The target is mRNA interferase from Actinomycetes.

Target sequence: MPYPEQPPKRGEIYWVDWSPSRGSEQRGHRPAVVISMDSFNRIMPTVVVAAMTTKIKPAYKVTVTCPAGSPLREAGQILAFQLMTIDKTRLDDYMGVLDASQIEELNAALRMAWGLSD

Starting binder sequence: MSKYYIEVEIETDKERNIDDVKVFAVDEKGKRTLLMEFEVPKTVNTIVAVPYEGVTFILTFEPDSN

Co-folded model of the target and the binder:
């Protein structure tokens, strides 16, 4: 499945296909969270995502730690310092969505990582 | 006012189609401090911010032409 049937929304987490040969039976390497705004995501062929990992590392206010079940089965980190622009066709299965407090943490981590103020 | 260098170590994992990346600060005595570690998919544009000592280094990783 190349991408979701509806436009991805900010805060949604997708399993992403990083393979050179998109559409292979092997699904993507790991989940990623959509950080580009909803209006952009509806129109553009690409979205911006932040990487996620299950290998939790020291957090210096530039990551968001997500406990197991919130929303993914395993605990993980959103790496707000690592952004990727990807074609929507790389978004595979919808994995869940961040709640409001996680979105606020994501916003803070992005501002810290990229030098943005309120 | 000491000098330092930034070293970027890249190890390719062909089976997962990613690069494992480690970024170090290296002081004048050669002591290496790990600043950041992450995986980069080889197929997409990735931009990484690495803050250190009041400066932010921006790393960009571009896919092969394709």
């Amino acid at each position: 499945m190349p991408y979701p049937e509806q436009p991805p929304k900010r805060g949604e987490i997708y399993w992403v296909d990083w393979s050179p040969s998109r559409g292979s039976e092997q699904r993507g390497h790991r989940p990623a969270v959509v950080i580009s705004m909803d209006s952009f995501n509806r129109i553009m062929p690409t979205v911006v995502v932040a990487a996620m990992t299950t290998k939790i590392k020291p957090a210096y206010k530039v990551t968001v730690t997500c406990p197991a079940g919130s929303p993914l089965r395993e605990a993980g980190q959103i790496l707000a310092f690592q952004l990727m622009t990807i074609d929507k066709t790389r978004l595979d299965d919808y994995m869940g969505v961040l709640d409001a407090s996680q979105i606020e943490e994501l916003n803070a981590a992005l501002r810290m990582a990229w030098g943005l103020s309120d | 006012m000491s000098k330092y260098y930034i070293e970027v170590e890249i190890e390719t994992d062909k089976e997962r189609n990613i690069d494992d990346v480690k970024v170090f600060a290296v002081d004048e005595k050669g002591k290496r401090t790990l600043l950041m570690e992450f995986e980069v998919p080889k197929t997409v544009n990735t931009i990484v911010a690495v803050p250190y000592e009041g400066v932010t280094f921006i790393l960009t990783f571009e896919p092969d032409s394709n």

All structures and outcomes described here were predicted by a model, and none was measured in an experiment.

The first mutant of the binder combined M36D, I47V and A49G, and it was predicted to bind more weakly than the starting design. Originally, Met36 in binder strand 3 had rested on target Phe81. In strand 4, Ile47 and Ala49 had formed backbone hydrogen bonds with target Leu83 and Phe81, respectively, and both had touched target Trp114. The mutant could not be placed reliably on the target. All three mutations removed nonpolar surface, but their effects could not be separated, and the starting design was kept.

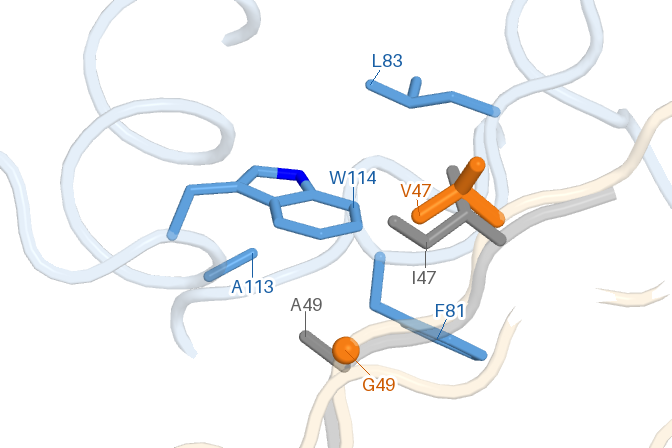
I47V and A49G near target Phe81, Leu83 and Trp114, with old side chains in gray, new ones in orange and target residues in blue. Here and below, any dashes link polar atoms that lie close in one sampled model; only those that persist from model to model count as bonds in the text.

I47Y alone was predicted to bind more tightly than the starting design. The tyrosine preserved the backbone hydrogen bond with target Leu83, the kind of link that pairs neighbouring strands, but lacked the isoleucine's packing against target Leu83 and Trp114. The contacts therefore did not explain the gain. This mutant became the best design so far, and Tyr47 was carried forward.

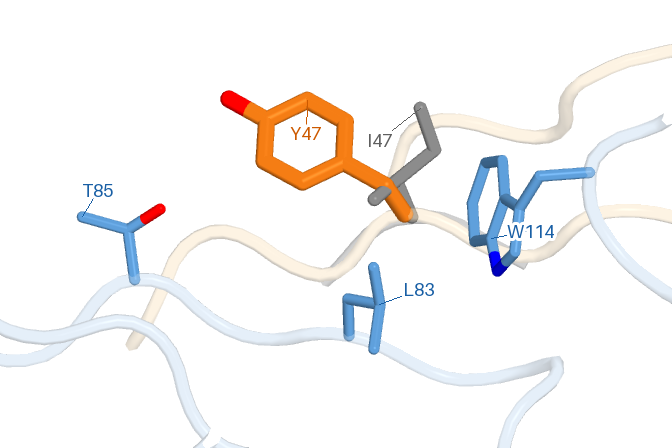
I47Y beside target Leu83, T85's threonine side chain and Trp114.

Adding M36Y gave a mutant predicted to bind much more weakly than the best design so far. Binder Met36 had lain against target Phe81, whereas the tyrosine version had no dependable binding arrangement from which to read a cause. The methionine stayed.

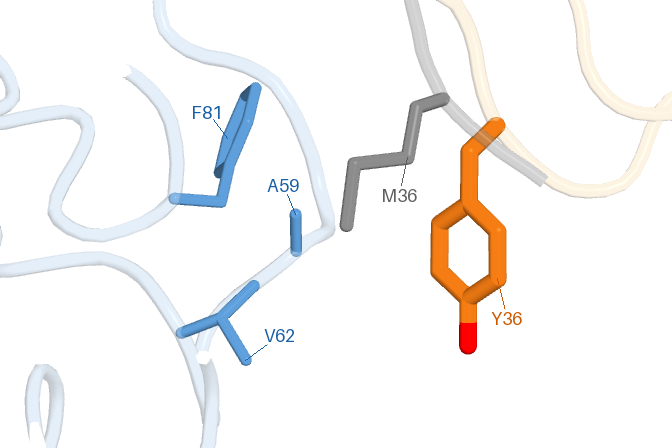
M36Y laid onto the earlier design's pose, with target Ala59, Val62 and Phe81.

With E39D, predicted binding was also far weaker, and the mutation was dropped. Glu39 in binder strand 3 had formed a salt bridge with target Arg30 and a backbone hydrogen bond to target Gln82. The mutant's position was uncertain. Aspartate keeps the negative charge but is one carbon shorter, so the salt bridge may have depended on glutamate's reach.

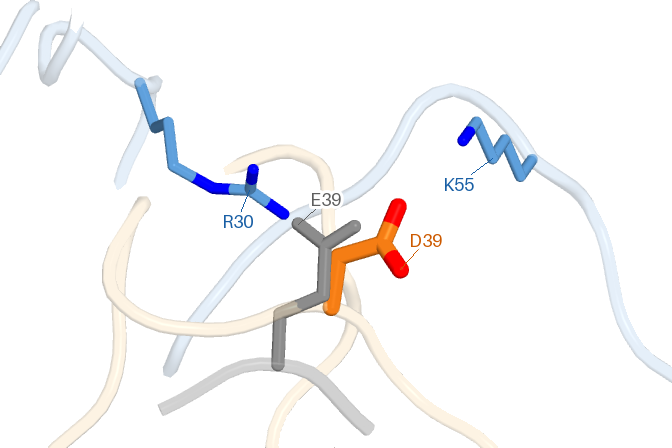
E39D superimposed on the earlier design's pose, near target Arg30 and Lys55.

The next mutant paired M36Y with S65D and was predicted to bind much more weakly. Ser65, in a binder loop, had made no lasting contact with the target, and again no trustworthy complex emerged. The added aspartate evidently did not compensate for replacing the methionine beside target Phe81, and the pair was discarded.

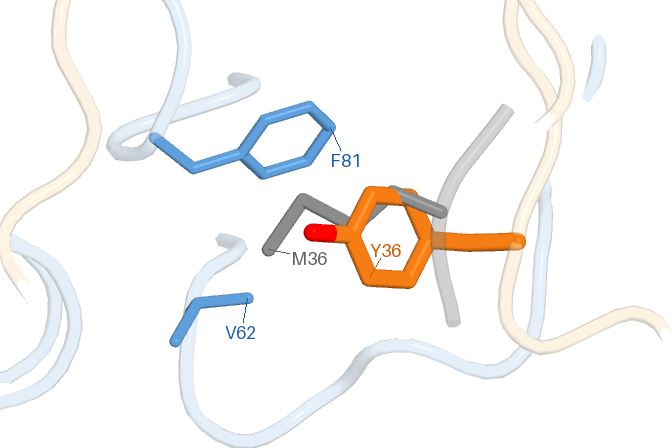
M36Y overlaid on the earlier design's pose, beside target Val62 and Phe81.

Together, T43N, V44A and T46V weakened predicted binding and were not retained. In the binder loop before strand 4, Asn43 kept the hydrogen bond to the backbone of target Trp18 and added one to Ser19, but lost contact with Pro20. Binder Val44 had nestled among target Trp18, Met84, Ile86 and Arg90, of which alanine reached only Trp18. Binder Val46 touched target Gln82 and Met84, as threonine had. Reduced packing by the loop was a plausible cause, although no mutation was tested separately.

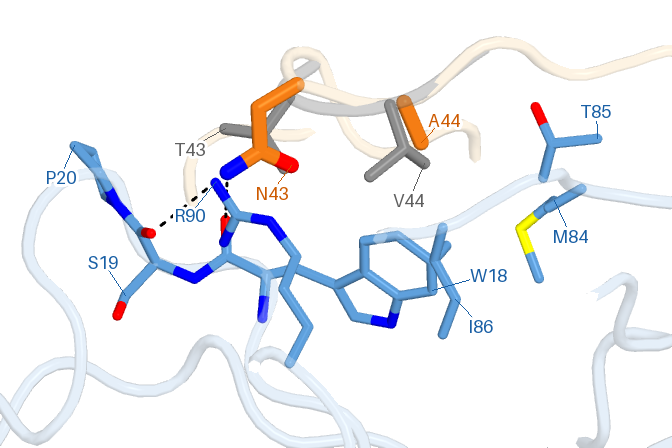
T43N and V44A among target Trp18, Ser19, Pro20, Met84, Ile86 and Arg90.

The E15K mutant was predicted to bind far more weakly and was set aside. Glu15, in a binder loop, had only grazed target Arg27, and the lysine version could not be positioned with confidence. Charges act at a distance, so turning a negative group into a positive one near an arginine may have introduced repulsion.

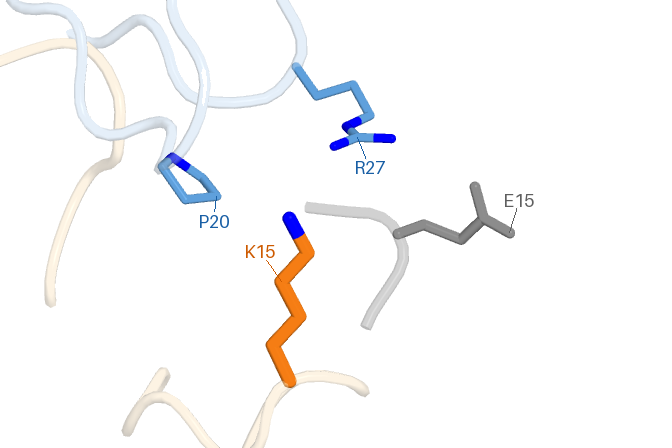
E15K laid onto the earlier design's pose, with target Pro20 and Arg27.

Combining R16M, T43I and I58Y also led to much weaker predicted binding. Binder Arg16 had sat near the like charge of target Arg30, Thr43 had hydrogen-bonded to the backbone of target Trp18, and Ile58 in strand 5 had leaned on target Trp114. No reliable complex was obtained. Any relief of repulsion may have been outweighed by losing the threonine hydroxyl or adding bulk at position 58, and none of the three was kept.

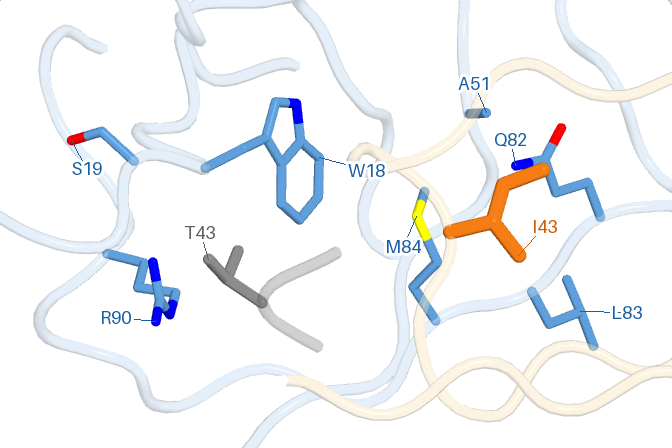
T43I superimposed on the earlier design's pose, with target Trp18, Ser19, Met84 and Arg90.

A mutant carrying N17V, N45H and T46M was predicted to bind much more weakly, leaving the best design so far unchanged. Binder Asn17 had touched target Pro20, Asn45 had paired its backbone with that of target Thr85, and Thr46 had fitted against target Gln82 and Met84. Larger side chains might have disturbed the strand pairing, but without a credible placement this remained conjecture.

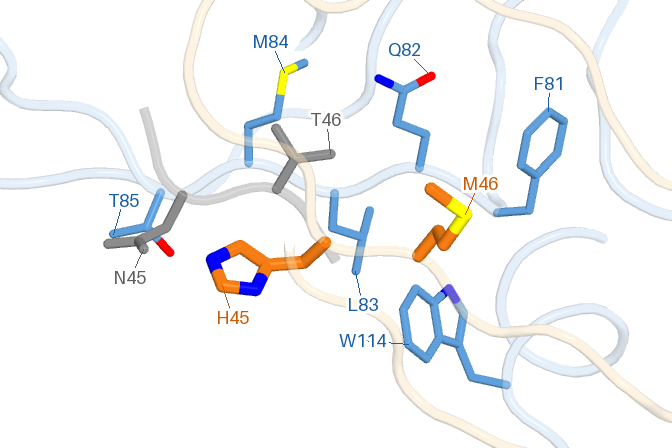
T46M and N45H overlaid on the earlier design's pose, with target Gln82, Leu83, Met84 and Thr85.

When E39D was joined by A49T, the binder was predicted to bind far more weakly, and both were dropped. They altered the salt-bridge partner of target Arg30 and the small residue beside target Trp114, and the resulting geometry was uncertain. Since E39D alone had already been very costly, little could be learned about the threonine.

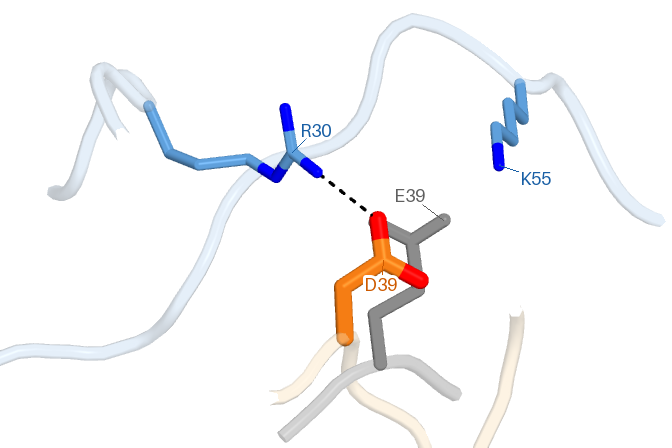
E39D with target Arg30 and Lys55.

V48L was predicted to bind more weakly, so valine remained. Val48 in binder strand 4 had contacted target Phe81 and Gln82, while the leucine mutant found no well-defined position. Valine branches close to the backbone and favors strands, so the longer leucine may have suited either the strand or the available space less well.

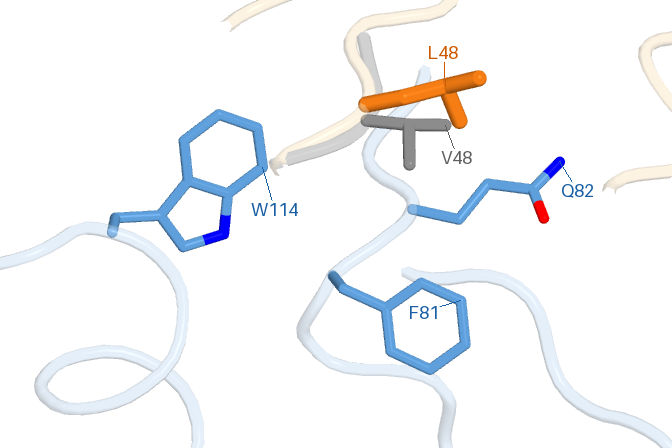
V48L near target Phe81, Gln82 and Trp114.

M36Y was then combined with F57H, and this mutant was predicted to bind much more tightly. Where methionine had touched only target Phe81, binder Tyr36 spread across target Tyr60, Val62 and Phe81, a largely nonpolar patch suited to an aromatic ring. Position 57 in binder strand 5 made no persistent target contact before or after, but its neighbour Thr56 gained contact with target Trp114.

M36Y alone had fared poorly in the same design, so F57H made the difference when tyrosine was present, perhaps by adjusting how the binder's strands sat together. Its effect without the tyrosine was not tested. The mutant became the best design so far, carrying Tyr36, Tyr47 and His57.

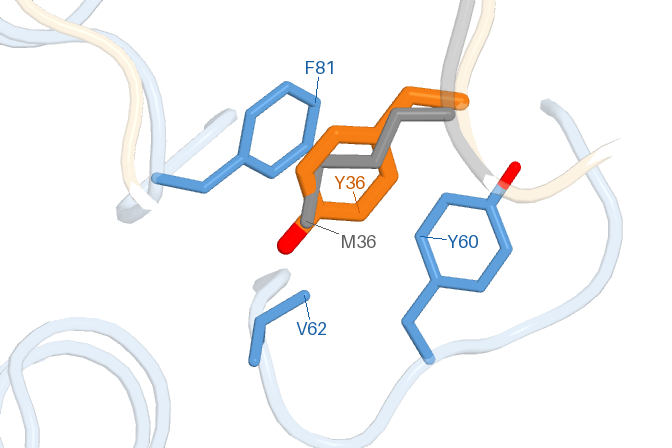
M36Y with target Tyr60, Val62 and Phe81.

Against this new design, the combination of E39Q, V48Y and T56N was predicted to bind far more weakly and was discarded. Glutamine removed the charge that had paired with target Arg30, tyrosine put a large ring where valine had met target Gln82, and asparagine replaced the threonine on target Trp114. Any of these could have contributed, and the modelled complex was too uncertain to distinguish them.

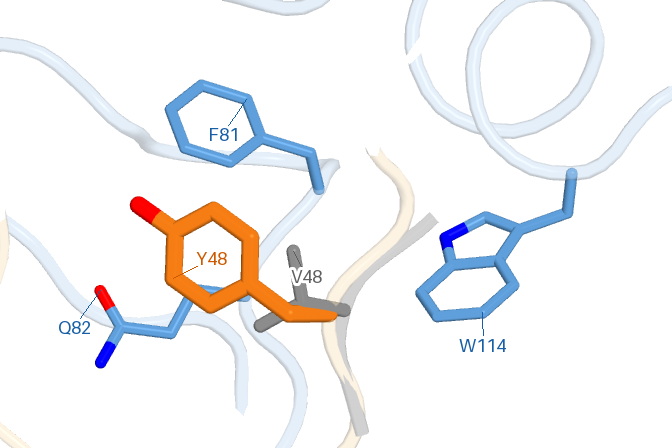
V48Y beside target Phe81, Gln82 and Trp114.

Y36W made predicted binding much weaker, and the tyrosine was retained. Tryptophan still covered target Tyr60, Val62 and Phe81, but the adjacent binder Glu37 lost its salt bridge with target Lys57. The larger ring may have shifted strand 3, preserving its own contacts at a neighbour's expense.

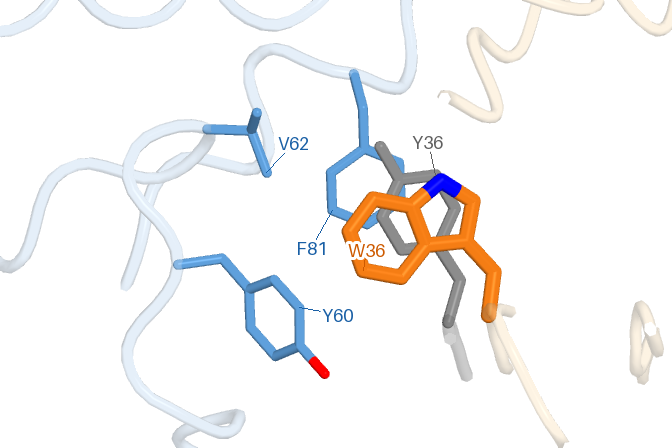
Y36W with target Tyr60, Val62 and Phe81.

The mutant with F38Y, P51V and I58L was likewise predicted to bind far more weakly. Binder Tyr38 kept contact with target Phe81 but exchanged Gln82 for Lys57 and Leu79. Binder Val51 lost proline's contact with target Ala113, while Leu58 stayed on target Trp114. Elsewhere, binder Tyr36 gained a hydrogen bond to target Gln82 but left Val62, binder Glu37 traded its salt bridge with target Lys57 for a backbone hydrogen bond, and binder Val48 parted from target Gln82. The new contacts apparently did not repay the losses, and the mutations were dropped.

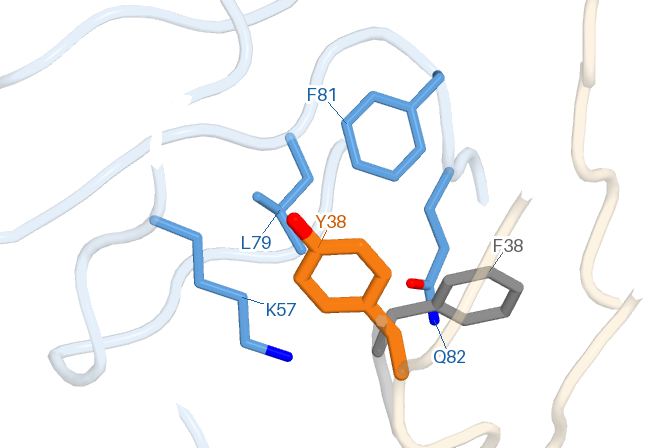
F38Y among target Lys57, Leu79, Phe81 and Gln82.

For V44W, the prediction was again much weaker binding, so valine stayed. The tryptophan still touched target Trp18, Ile86 and Arg90 and extended to Val16 and Asp17, but no longer met Met84. Together with the earlier alanine-containing mutant, this suggested that the site preferred a nonpolar side chain of moderate size.

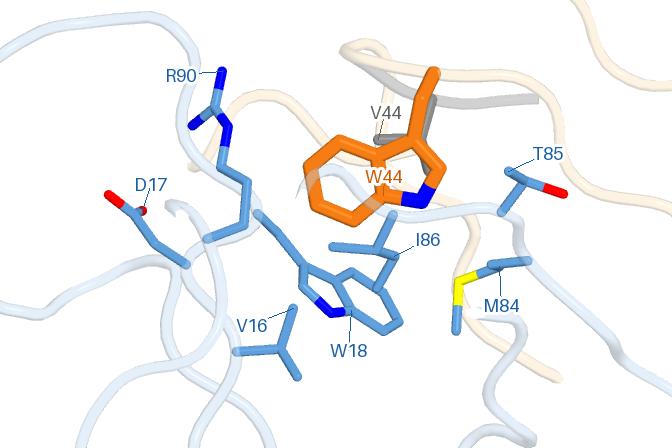
V44W with target Val16, Asp17, Trp18, Met84, Ile86 and Arg90.

T43G, Y47A and I58L produced a mutant predicted to bind much more weakly, which was not kept. Binder Gly43 lost threonine's hydrogen bond to target Trp18 and its packing on Trp18 and Pro20. Binder Ala47 maintained the backbone bond with target Leu83, and Leu58 remained against target Trp114. Binder Val44 also withdrew from target Ile86 and Arg90, and binder Ala49 from target Ala113. A flexible glycine may have loosened the loop, although I58L, shared with another poor mutant, and Y47A could also have mattered.

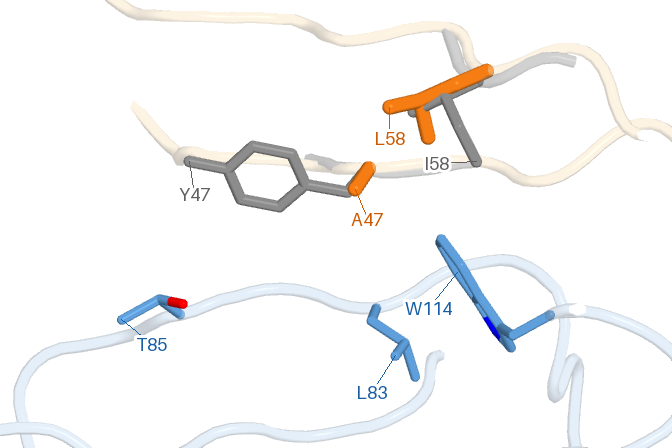
Y47A and I58L near target Leu83, Thr85 and Trp114.

Pairing Y36F with I58G greatly weakened predicted binding, and neither was adopted. One removed the hydroxyl from the ring lying on target Tyr60, Val62 and Phe81, and the other removed a whole side chain from beside target Trp114. The mutant had no reliable placement. Glycine may also have destabilized strand 5, but the two effects were not separated.

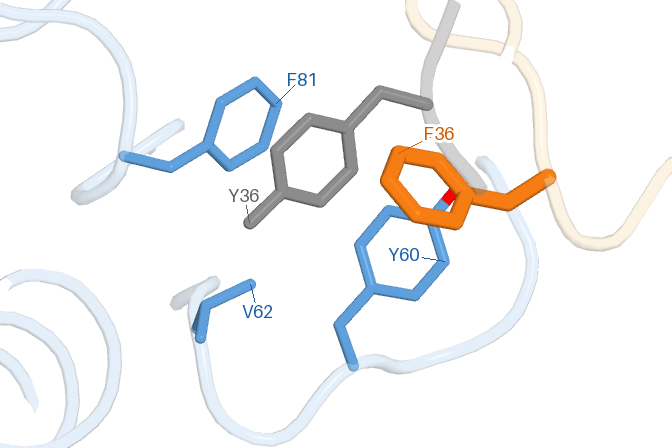
Y36F laid onto the earlier design's pose, with target Tyr60, Val62 and Phe81.

With N17H, I18S and A49G, the binder was predicted to bind more tightly than the best design so far. Its loop residue Asn17 had only brushed target Trp18 and Pro20, whereas histidine lay along target Ser19, Pro20, Gln26, Arg27 and Gly28 and hydrogen-bonded to the backbone of Gln26. Binder position 18 had no sustained target contact in either form. Binder Gly49 kept the backbone bond with target Phe81 but gave up packing on Ala113 and Trp114. The histidine's contacts offered a plausible explanation, though no mutant isolated them, and all three mutations were kept.

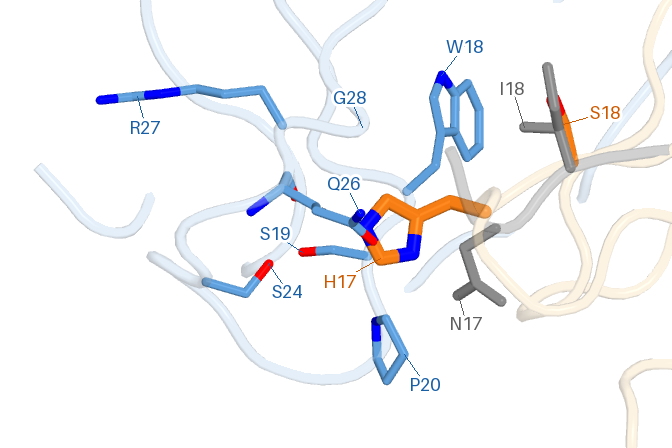
N17H and I18S with target Ser19, Pro20, Gln26, Arg27 and Gly28.

This mutant was the best design overall. It carried N17H, I18S, M36Y, I47Y, A49G and F57H, and was predicted to bind far more tightly than the starting design, with a confidently modelled interface.

Final binder sequence: MSKYYIEVEIETDKERHSDDVKVFAVDEKGKRTLLYEFEVPKTVNTYVGVPYEGVTHILTFEPDSN

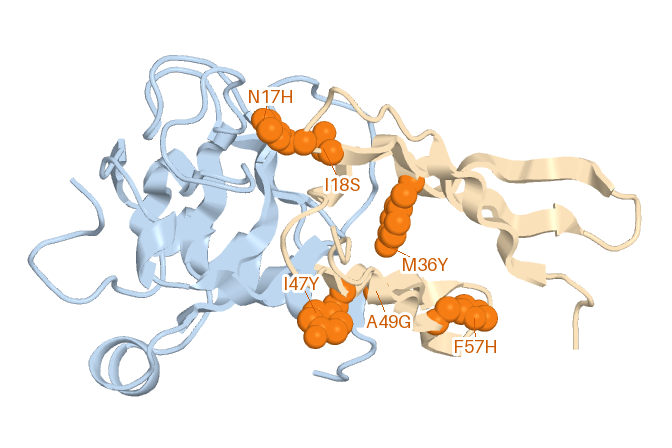
The whole final complex, with the target in pale blue, the binder in pale orange and side chains that differ from the start as orange spheres.

Overall, the predictions favored a binder that paired its backbone at positions 45, 47 and 49 with target Thr85, Leu83 and Phe81. Along this edge they preferred tyrosine to isoleucine at 47 and valine to leucine at 48, and accepted alanine or glycine at 49. In the final complex, binder Tyr47, Thr56 and Ile58 gathered around target Trp114. The rings of binder Phe38 and Tyr36 covered target Phe81, although that tyrosine was favored only alongside binder His57.

Around this core, the favored designs kept glutamates at 37 and 39 for target Lys57 and Arg30, and a hydrogen-bonding threonine at 43 and compact valine at 44 beside target Trp18. The best also had histidine at 17 against the target loop around Gln26. The predictions argued against shortening binder Glu39, reversing the charge at 15, and placing tryptophan at 36 or 44. Glycine at 43 or 58 also looked unfavorable, though each was seen only in combination with other mutations.